The target is an acyl carrier protein from an unclassified member of the Spirochaetota. The site is a mostly helical surface, where a hydrophobic patch is bordered by acidic side chains.

Target sequence: MFMNEIKARVKRIIANQLEVEEDMLSDDATLFKDLGADSIDTVELVIAFEVEFDIEIPEEEAEKLYSLKDIYSYVNSRIAGK

The binder is an antibody Fv, numbered sequentially along each chain.

Starting design: VH: QVQLQESGPGLVKPSETLSLTCTVSGGSIRDSKYLWGWIRQPPGKGLEWIGSILGGRTVGYNPSLKSRVTISVDTSKNQFSLKMNSMTAADTAVYYCARADIIRRRQLRRKSVNIIAYWGQGTLVTVSS VL: QSALTQPPSVSGAPGQRVAISCTGSSANIGGGYSVHWYQQLPRTAPKLLIYGDSKRASGVPDRFSGSQSGTSASLVITGLQPEDEADYFCQSLDNDLRLGVFGTGTKVTVL

Computed backbone of the complex, before any changes:
Amino acid sequence: MFMNEIKARVKRIIANQLEVEEDMLSDDATLFKDLGADSIDTVELVIAFEVEFDIEIPEEEAEKLYSLKDIYSYVNSRIAGK
Amino acid sequence: QVQLQESGPGLVKPSETLSLTCTVSGGSIRDSKYLWGWIRQPPGKGLEWIGSILGGRTVGYNPSLKSRVTISVDTSKNQFSLKMNSMTAADTAVYYCARADIIRRRQLRRKSVNIIAYWGQGTLVTVSS
Amino acid sequence: QSALTQPPSVSGAPGQRVAISCTGSSANIGGGYSVHWYQQLPRTAPKLLIYGDSKRASGVPDRFSGSQSGTSASLVITGLQPEDEADYFCQSLDNDLRLGVFGTGTKVTVL
């Protein structure tokens, strides 16, 4: 799966779950500060990424996913390792 | 309907570790639509969240307790547990397990989360030497 | 920990109206997190009464109503009855604490 496909699917999930417009989803946008995610939102997003990409995200790795680019990089590395 | 029941010791010595288990019936703790958590109430006092999980993942711990609290899940037994280290007399309380609901999708303006519709009956834990 | 502030007690005669305030902050009620209310009868677990600021839980009589404005919320009991004598707690998510935060509790006494 190519990076542009990963970005598109991640953005769709975030926009839907946080009810934000996709134009707010720059690579540097942070889930908490920029997008207004709360702690429940973050856990729901992690679960949605696991389902969407058929991956498991350990809790210690999930804690490091602050921005869109963190998520893209992580998902790309996990798909590549499959 | 969903029922929650606490089990564990009613008496704990100072400095020792509390271990409580919540057994859930009539629903699944794997259901990622629901929060599962621990709440306590010191005698004659108010209610305090300890921590919660969603889909087997920790959502958060009370910052004042975080260094000594762990919540864990056993999906095969449909149970979740509280472990709290270094107990003191100040930790004497009734401990409840609970399921909280999330109805955020109705909103474009306000989020309805942590709606605690299901409470265990509570278990008194006394910390005494 | 931060708590939502409630009056320690309120009282009324049967048939009267009582109101319980719940004061929070921009991290919780004022941050867009709905307020939930619980009734606790003596020696029992709390019971959900109102959720989503104003929605009654199943089986709750319409003499119980909730409202929210700014960083505060209110629970109103009209037609006060003896069985309404209980402790009442408000609750909201607090995003700074990443947890539900409860109010300090209000004892309702029916005279």

At the start, heavy-chain CDR-H2 lies against target V43, V46 and I47, while all three heavy-chain loops meet target I40. Heavy-chain K111 forms salt bridges with target D38 and D41, and the light chain gathers around target D38 and S39. Every structure and change in binding here comes from prediction, not experiment. Each design is made from, and compared with, the best so far, called the parent.

## Design 1: CDR-H3 arginines

Q: Heavy-chain R104 grazes target E44, and heavy-chain R105 grazes target Q17 and E19. What happens with R to I at position 104 and R to Y at position 105?

A: Predicted binding is weaker, and no reliable pose emerges. Removing positive charge near acidic residues may contribute.

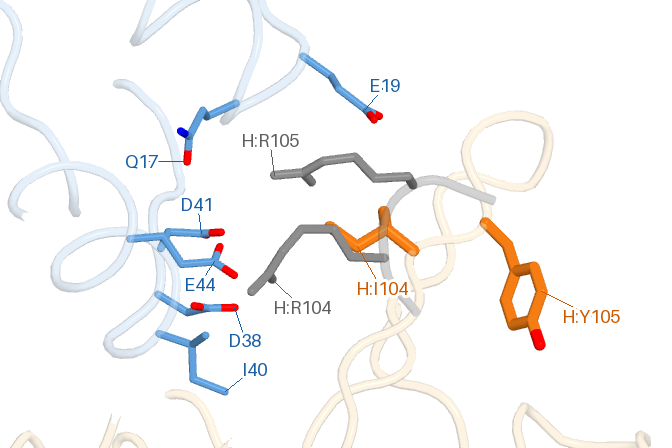
Heavy-chain R to I at position 104 and R to Y at position 105 on the parent's pose, with old side chains gray, new ones orange, and target residues including E19 and E44 blue. Throughout, dashed lines are the polar contacts of just the one model drawn; the text follows the consensus of the predictions, so the two can differ.

## Design 2: Around target I40

Q: Heavy-chain V59 contacts target S39 and I40. Heavy-chain I102 and N114 skim target I40, the former also E44, and light-chain R98 rests on target F32 and S39. What comes of heavy-chain V to Y at position 59, I to P at position 102 and N to S at position 114, plus light-chain R to S at position 98?

A: The combination scores below the parent. Its placement is uncertain, so contacts cannot identify a cause.

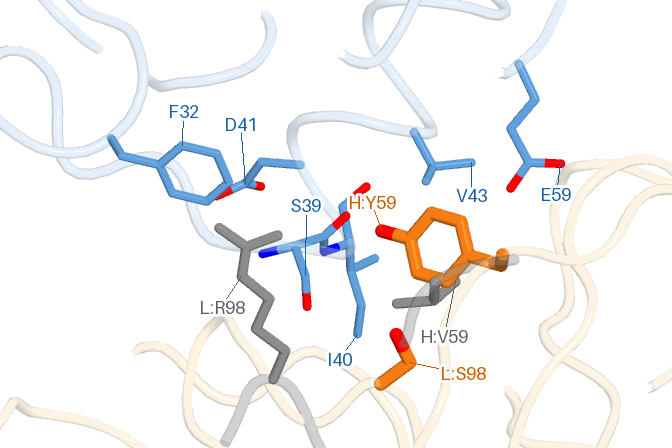
Heavy-chain V to Y at position 59 and light-chain R to S at position 98, overlaid on the parent's pose near target F32, S39 and I40.

## Design 3: A CDR-H2 pair

Q: Heavy-chain L54 touches target V43 and E44. Heavy-chain R57 lies along target V43, V46 and I47, salt-bridges target E50 and hydrogen-bonds to the backbone of target I57. How do L to Y at position 54 and R to S at position 57 fare?

A: They bring a predicted loss, with no dependable pose. Serine is probably too short to do arginine's work, though the tyrosine may also matter.

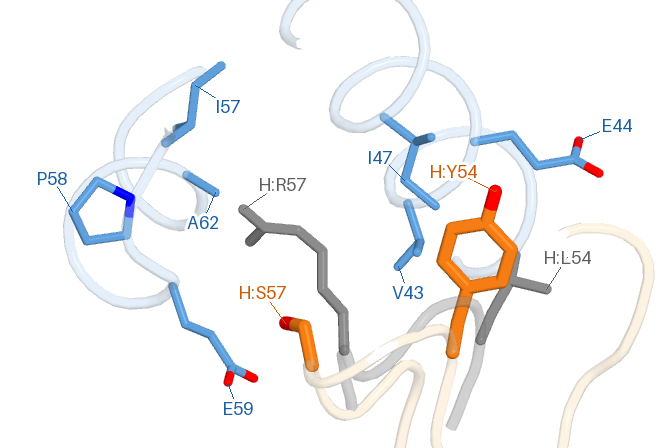
Heavy-chain L to Y at position 54 and R to S at position 57, overlaid on the parent's pose near target V43, E44 and I47.

## Design 4: Serine in CDR-L3

Q: Light-chain R98 touches target F32 and S39. What does R to S at position 98 do alone?

A: Predicted binding is about unchanged, and the parent stays. The pose shifts and the serine meets target I40, while the binder loses its salt bridge to target D41 and some other packing against target D38 and I40.

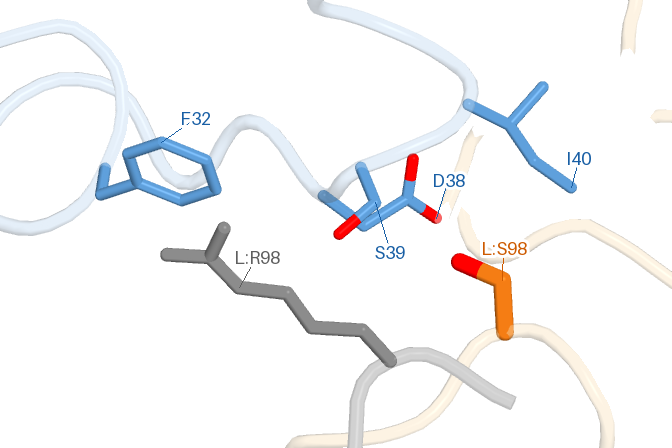
Light-chain R to S at position 98, with target F32, S39 and I40.

## Design 5: A CDR-H3 pair

Q: Heavy-chain R104 brushes target E44, while heavy-chain L108 has no lasting contact. What about R to Y at position 104 with L to I at position 108?

A: The calculation disfavors the pair and offers no trustworthy pose to explain why.

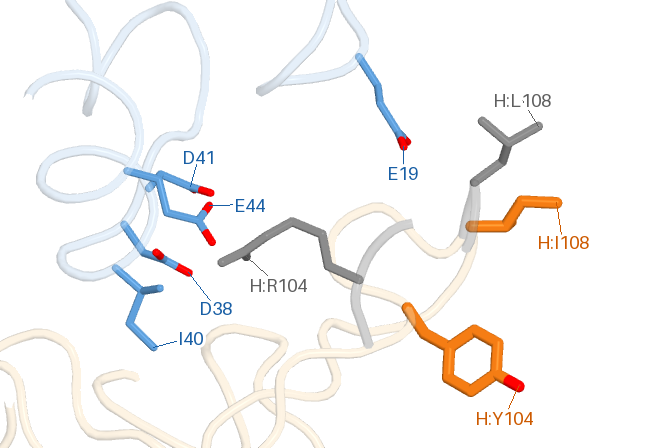
Heavy-chain R to Y at position 104 and L to I at position 108, with target E19 and E44.

## Design 6: Across three loops

Q: Heavy-chain S32 and R104 just reach target I47 and E44 respectively, heavy-chain L108 lacks a steady partner, and light-chain L93 touches target D38. What follows from heavy-chain S to I at position 32, R to V at position 104 and L to E at position 108, plus light-chain L to R at position 93?

A: The design is predicted to bind more weakly, and its pose is unresolved. A less positive CDR-H3 may suit this acidic surface poorly.

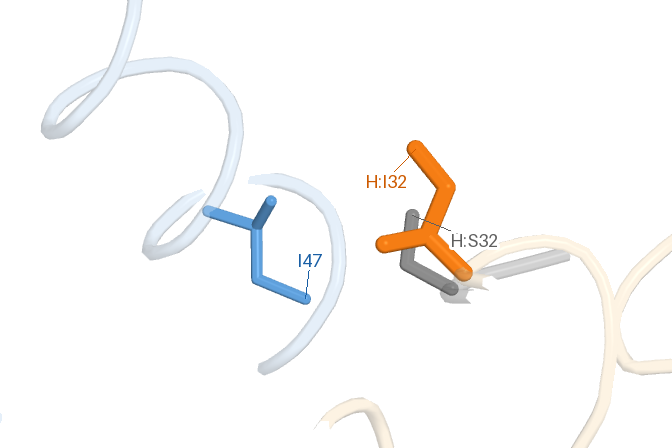
Heavy-chain S to I at position 32, overlaid on the parent's pose beside target I47.

## Design 7: Glycine and phenylalanine

Q: Heavy-chain R57 spans the hydrophobic patch to target E50, and light-chain L93 sits against target D38. How does heavy-chain R to G at position 57 fare with light-chain L to F at position 93?

A: It scores below the parent, without a convincing pose. Glycine has no side chain to cover the patch, a plausible but unisolated cause.

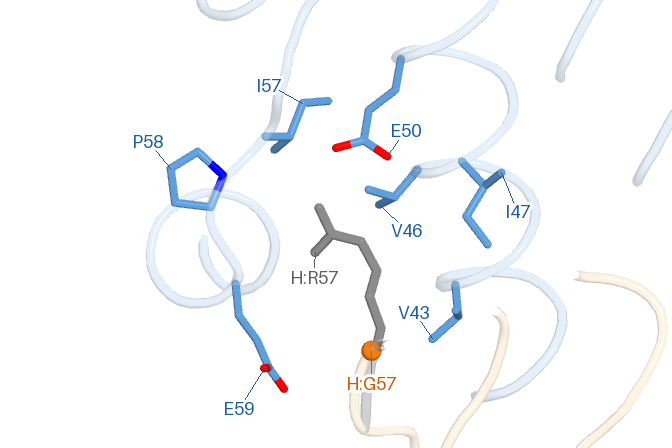
Heavy-chain R to G at position 57, overlaid on the parent's pose near target V43, I47 and E50.

## Design 8: Tyrosine in CDR-H2

Q: Heavy-chain V59 nestles against target S39 and I40. What does V to Y at position 59 do by itself?

A: This mutation alone gives a predicted loss. No clear pose results, but the ring may be too large for valine's space.

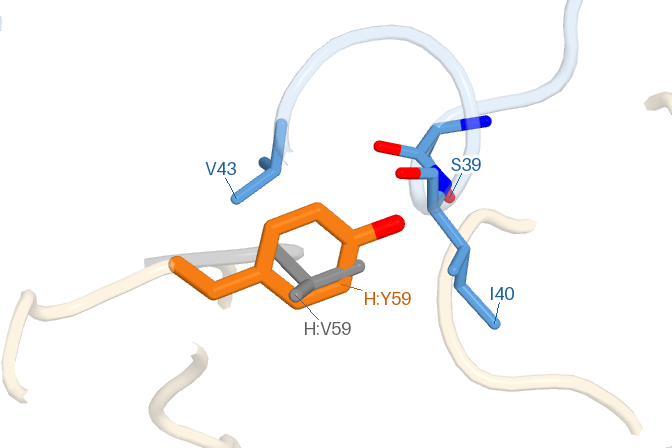
Heavy-chain V to Y at position 59, overlaid on the parent's pose near target S39, I40 and V43.

## Design 9: Methionine and tyrosine

Q: Heavy-chain V59 meets target S39 and I40, and heavy-chain L108 has no regular contact. What about V to M at position 59 with L to Y at position 108?

A: Predicted binding weakens and the pose is uncertain. Crowding at position 59 would fit, although the tyrosine cannot be excluded.

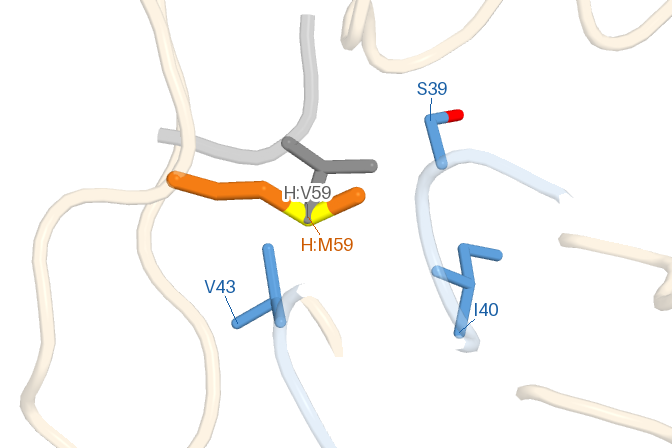
Heavy-chain V to M at position 59, with target S39, I40 and V43.

## Design 10: A ring in CDR-H1

Q: Heavy-chain S32 only brushes target I47. What is the effect of S to F at position 32?

A: It is disfavored by the calculation, with no settled pose. As with the earlier isoleucine, there may be little room for hydrophobic bulk here.

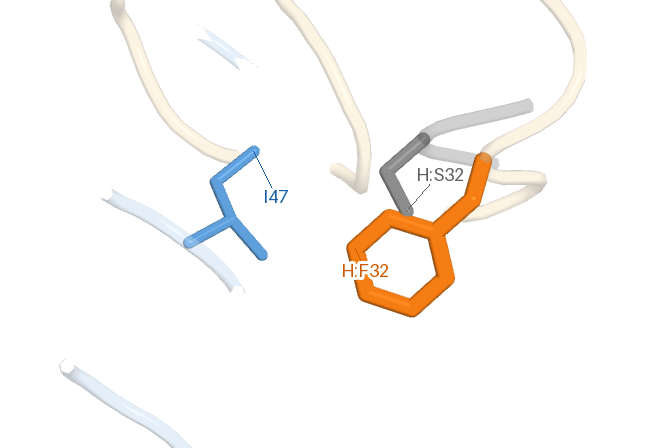
Heavy-chain S to F at position 32, beside target I47.

## Design 11: Asparagines in CDR-H3

Q: Heavy-chain R105 skims target Q17 and E19, and heavy-chain L108 holds no steady contact. What happens with R to N at position 105 and L to N at position 108?

A: The result is a predicted gain, and this becomes the parent. Neither asparagine steadily touches the target, but heavy-chain R106 gains a salt bridge with target E19. The benefit may come indirectly, through how the loop sits.

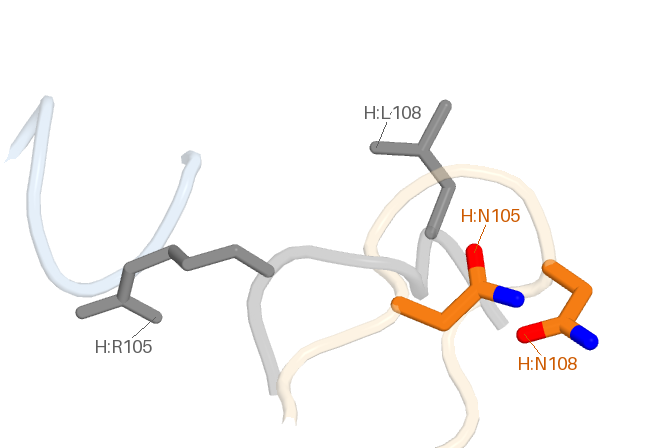
Heavy-chain R to N at position 105 and L to N at position 108, with the earlier binder laid onto this design's pose.

## Design 12: A ring in CDR-H2

Q: Heavy-chain T58 hydrogen-bonds to target E59 through both backbone and side chain. How does T to F at position 58 fare?

A: It scores below the parent. The pose shifts, the ring settles on target V43, V46 and I47, and heavy-chain R57 loses its hold on target V43 and V46. Extra packing on target I40 apparently cannot repay that disruption and the lost hydrogen bonds.

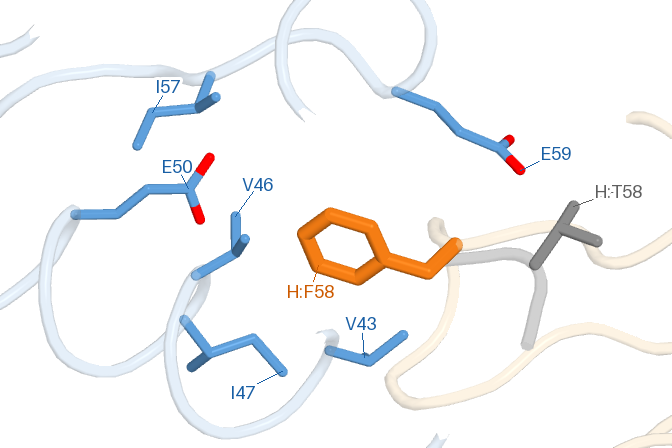
Heavy-chain T to F at position 58, with target V43, V46, I47 and E59.

## Design 13: Charges on both chains

Q: Heavy-chain R57 covers the patch and pairs with target E50, while heavy-chain K111 pairs with target D38 and D41. Light-chain L93 grazes target D38, and light-chain R98 touches target S39. What comes of heavy-chain R to L at position 57 and K to R at position 111, plus light-chain L to K at position 93 and R to S at position 98?

A: The predicted loss is large, and no reliable pose is found. Leucine cannot make arginine's polar contacts, which may be part of the cause.

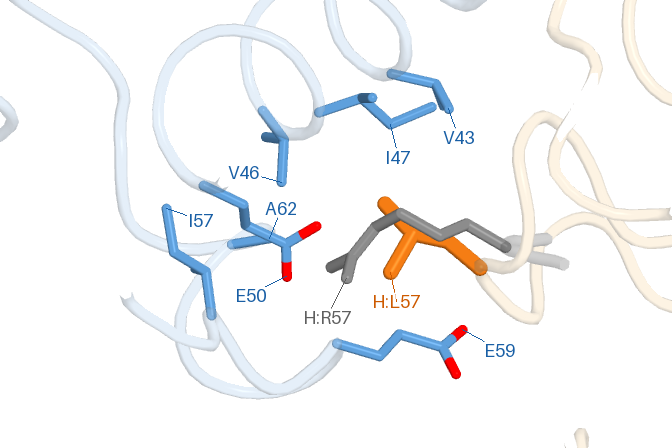
Heavy-chain R to L at position 57, with target V43, I47 and E50.

## Design 14: Arginine in CDR-H3

Q: Heavy-chain V113 leans on target I40. What does V to R at position 113 do?

A: It is predicted to bind far more tightly, and becomes the parent. The arginine still touches target I40 and adds salt bridges to target D38 and D41. Heavy-chain I102 also closes onto target I40, and heavy-chain K111 hydrogen-bonds to the backbone of target G36. Arginine likely fits because its hydrocarbon stem preserves packing while its charged tip reaches the acids.

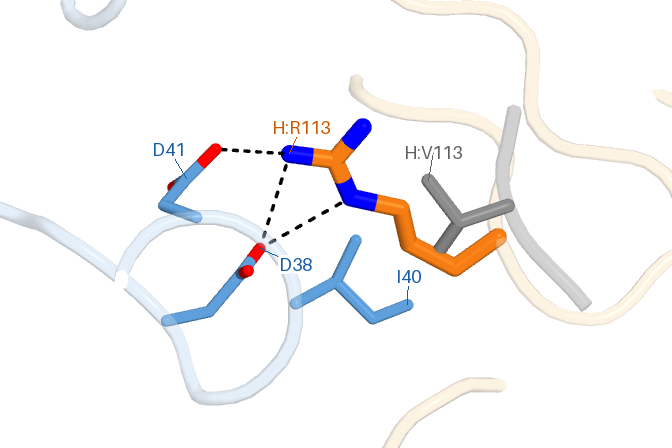
Heavy-chain V to R at position 113, with target D38, I40 and D41.

## Design 15: Across four loops

Q: Heavy-chain T58 hydrogen-bonds to target E59, and heavy-chain R104 now lies against target E44 in a salt bridge. Heavy-chain K33 and light-chain D53 lack stable contacts. What about heavy-chain K to G at position 33, T to I at position 58 and R to S at position 104, plus light-chain D to N at position 53?

A: Predicted binding is far weaker. The isoleucine keeps only the backbone bond to target E59, and the other new residues make no steady contact. Salt bridges to target E44 and E19 vanish, as does the bond to target G36, probably outweighing contacts gained elsewhere.

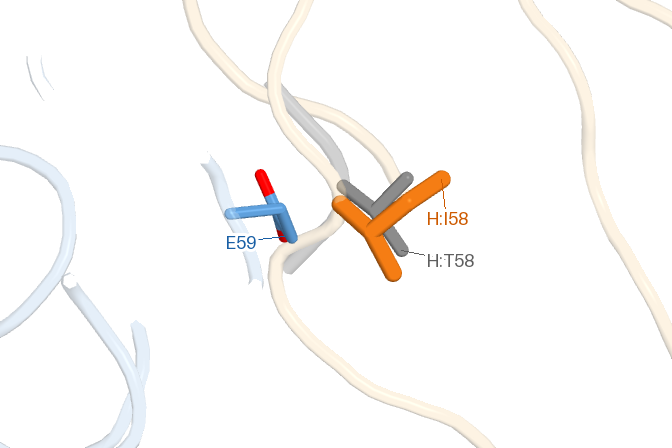
Heavy-chain T to I at position 58, beside target E59.

## Design 16: CDR-H2, CDR-H3 and CDR-L3

Q: Heavy-chain L54 touches target V43 and E44, heavy-chain I103 has no steady partner, and heavy-chain N105 now grazes target E19. Light-chain R98 meets target S39. What follows from heavy-chain L to I at position 54, I to E at position 103 and N to R at position 105, plus light-chain R to K at position 98?

A: This scores above the parent and replaces it. The isoleucine contacts target I40 and V43, the restored arginine salt-bridges target E19, and the lysine stays on target S39. The glutamate has no lasting contact, and heavy-chain R104 loses its salt bridge to target E44. The new packing and charge pairing may explain the gain, but no mutation is tested alone.

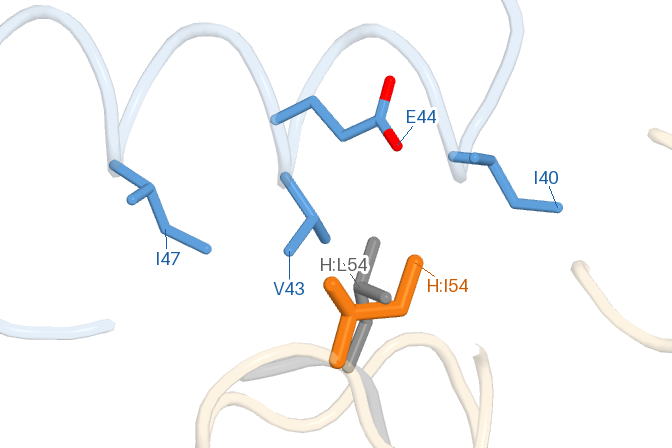
Heavy-chain L to I at position 54, with target I40, V43 and E44.

## Design 17: Around the interface

Q: Heavy-chain R57 spans the patch to target E50, heavy-chain I102 touches target I40, and the backbone of heavy-chain R106 hydrogen-bonds to target E19. Light-chain Y33 rests against target D38 and hydrogen-bonds to it. How do heavy-chain R to Q at position 57, I to L at position 102 and R to K at position 106 fare with light-chain Y to R at position 33?

A: The calculation strongly disfavors them, so the parent stands. With no credible pose, losing the contacts of heavy-chain R57 and light-chain Y33 is only a possible explanation.

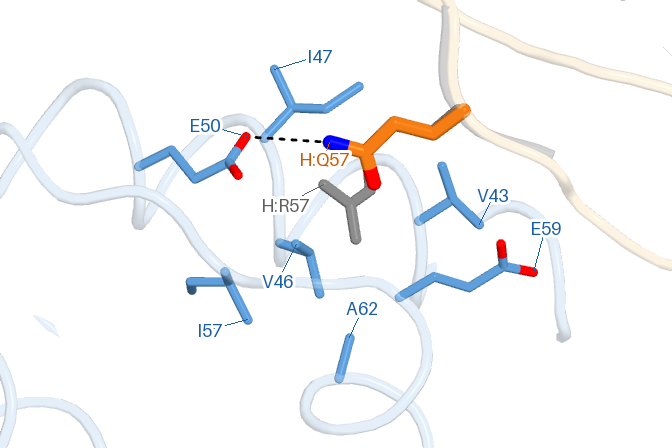
Heavy-chain R to Q at position 57, with target V43, I47 and E50.

## What the target wants

Design 16 is the best overall and scores far above the start, though its predicted interface is only moderately confident. It carries heavy-chain L to I at position 54, I to E at position 103, L to N at position 108 and V to R at position 113, plus light-chain R to K at position 98.

Final design: VH: QVQLQESGPGLVKPSETLSLTCTVSGGSIRDSKYLWGWIRQPPGKGLEWIGSIIGGRTVGYNPSLKSRVTISVDTSKNQFSLKMNSMTAADTAVYYCARADIERRRQNRRKSRNIIAYWGQGTLVTVSS VL: QSALTQPPSVSGAPGQRVAISCTGSSANIGGGYSVHWYQQLPRTAPKLLIYGDSKRASGVPDRFSGSQSGTSASLVITGLQPEDEADYFCQSLDNDLKLGVFGTGTKVTVL

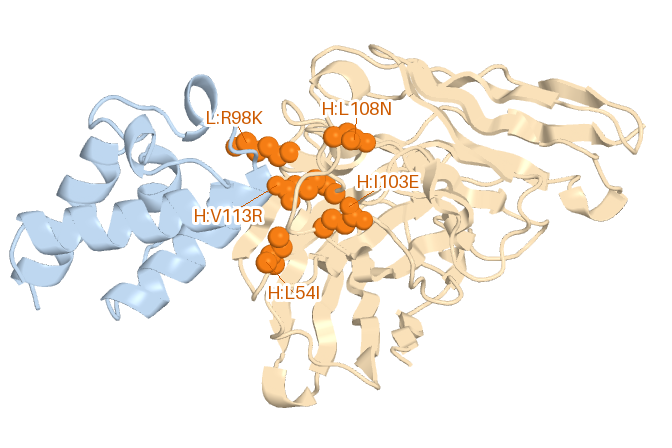
The final complex, with the target pale blue, the binder pale orange and side chains that differ from the start as orange spheres.

The predictions favor compact hydrophobic side chains around target S39, I40 and V43, supplied by heavy-chain L35, I54, V59 and I102, with positive charges facing the surrounding acids. The clearest evidence is for arginine at heavy-chain position 113, which joins heavy-chain K111 at target D38 and D41. The favored design also pairs heavy-chain R105 with target E19, and offers hydrogen-bonding hydroxyls from heavy-chain T58 and light-chain Y33 to target E59 and D38 respectively. Light-chain position 98 appears more tolerant.

The predictions also favor keeping heavy-chain R57, which crosses the patch to target E50, and heavy-chain R104. Every design replacing either scores lower, though always alongside other mutations. They disfavor aromatic rings at heavy-chain positions 32, 58 and 59, where the small original side chains each score above the ring tried.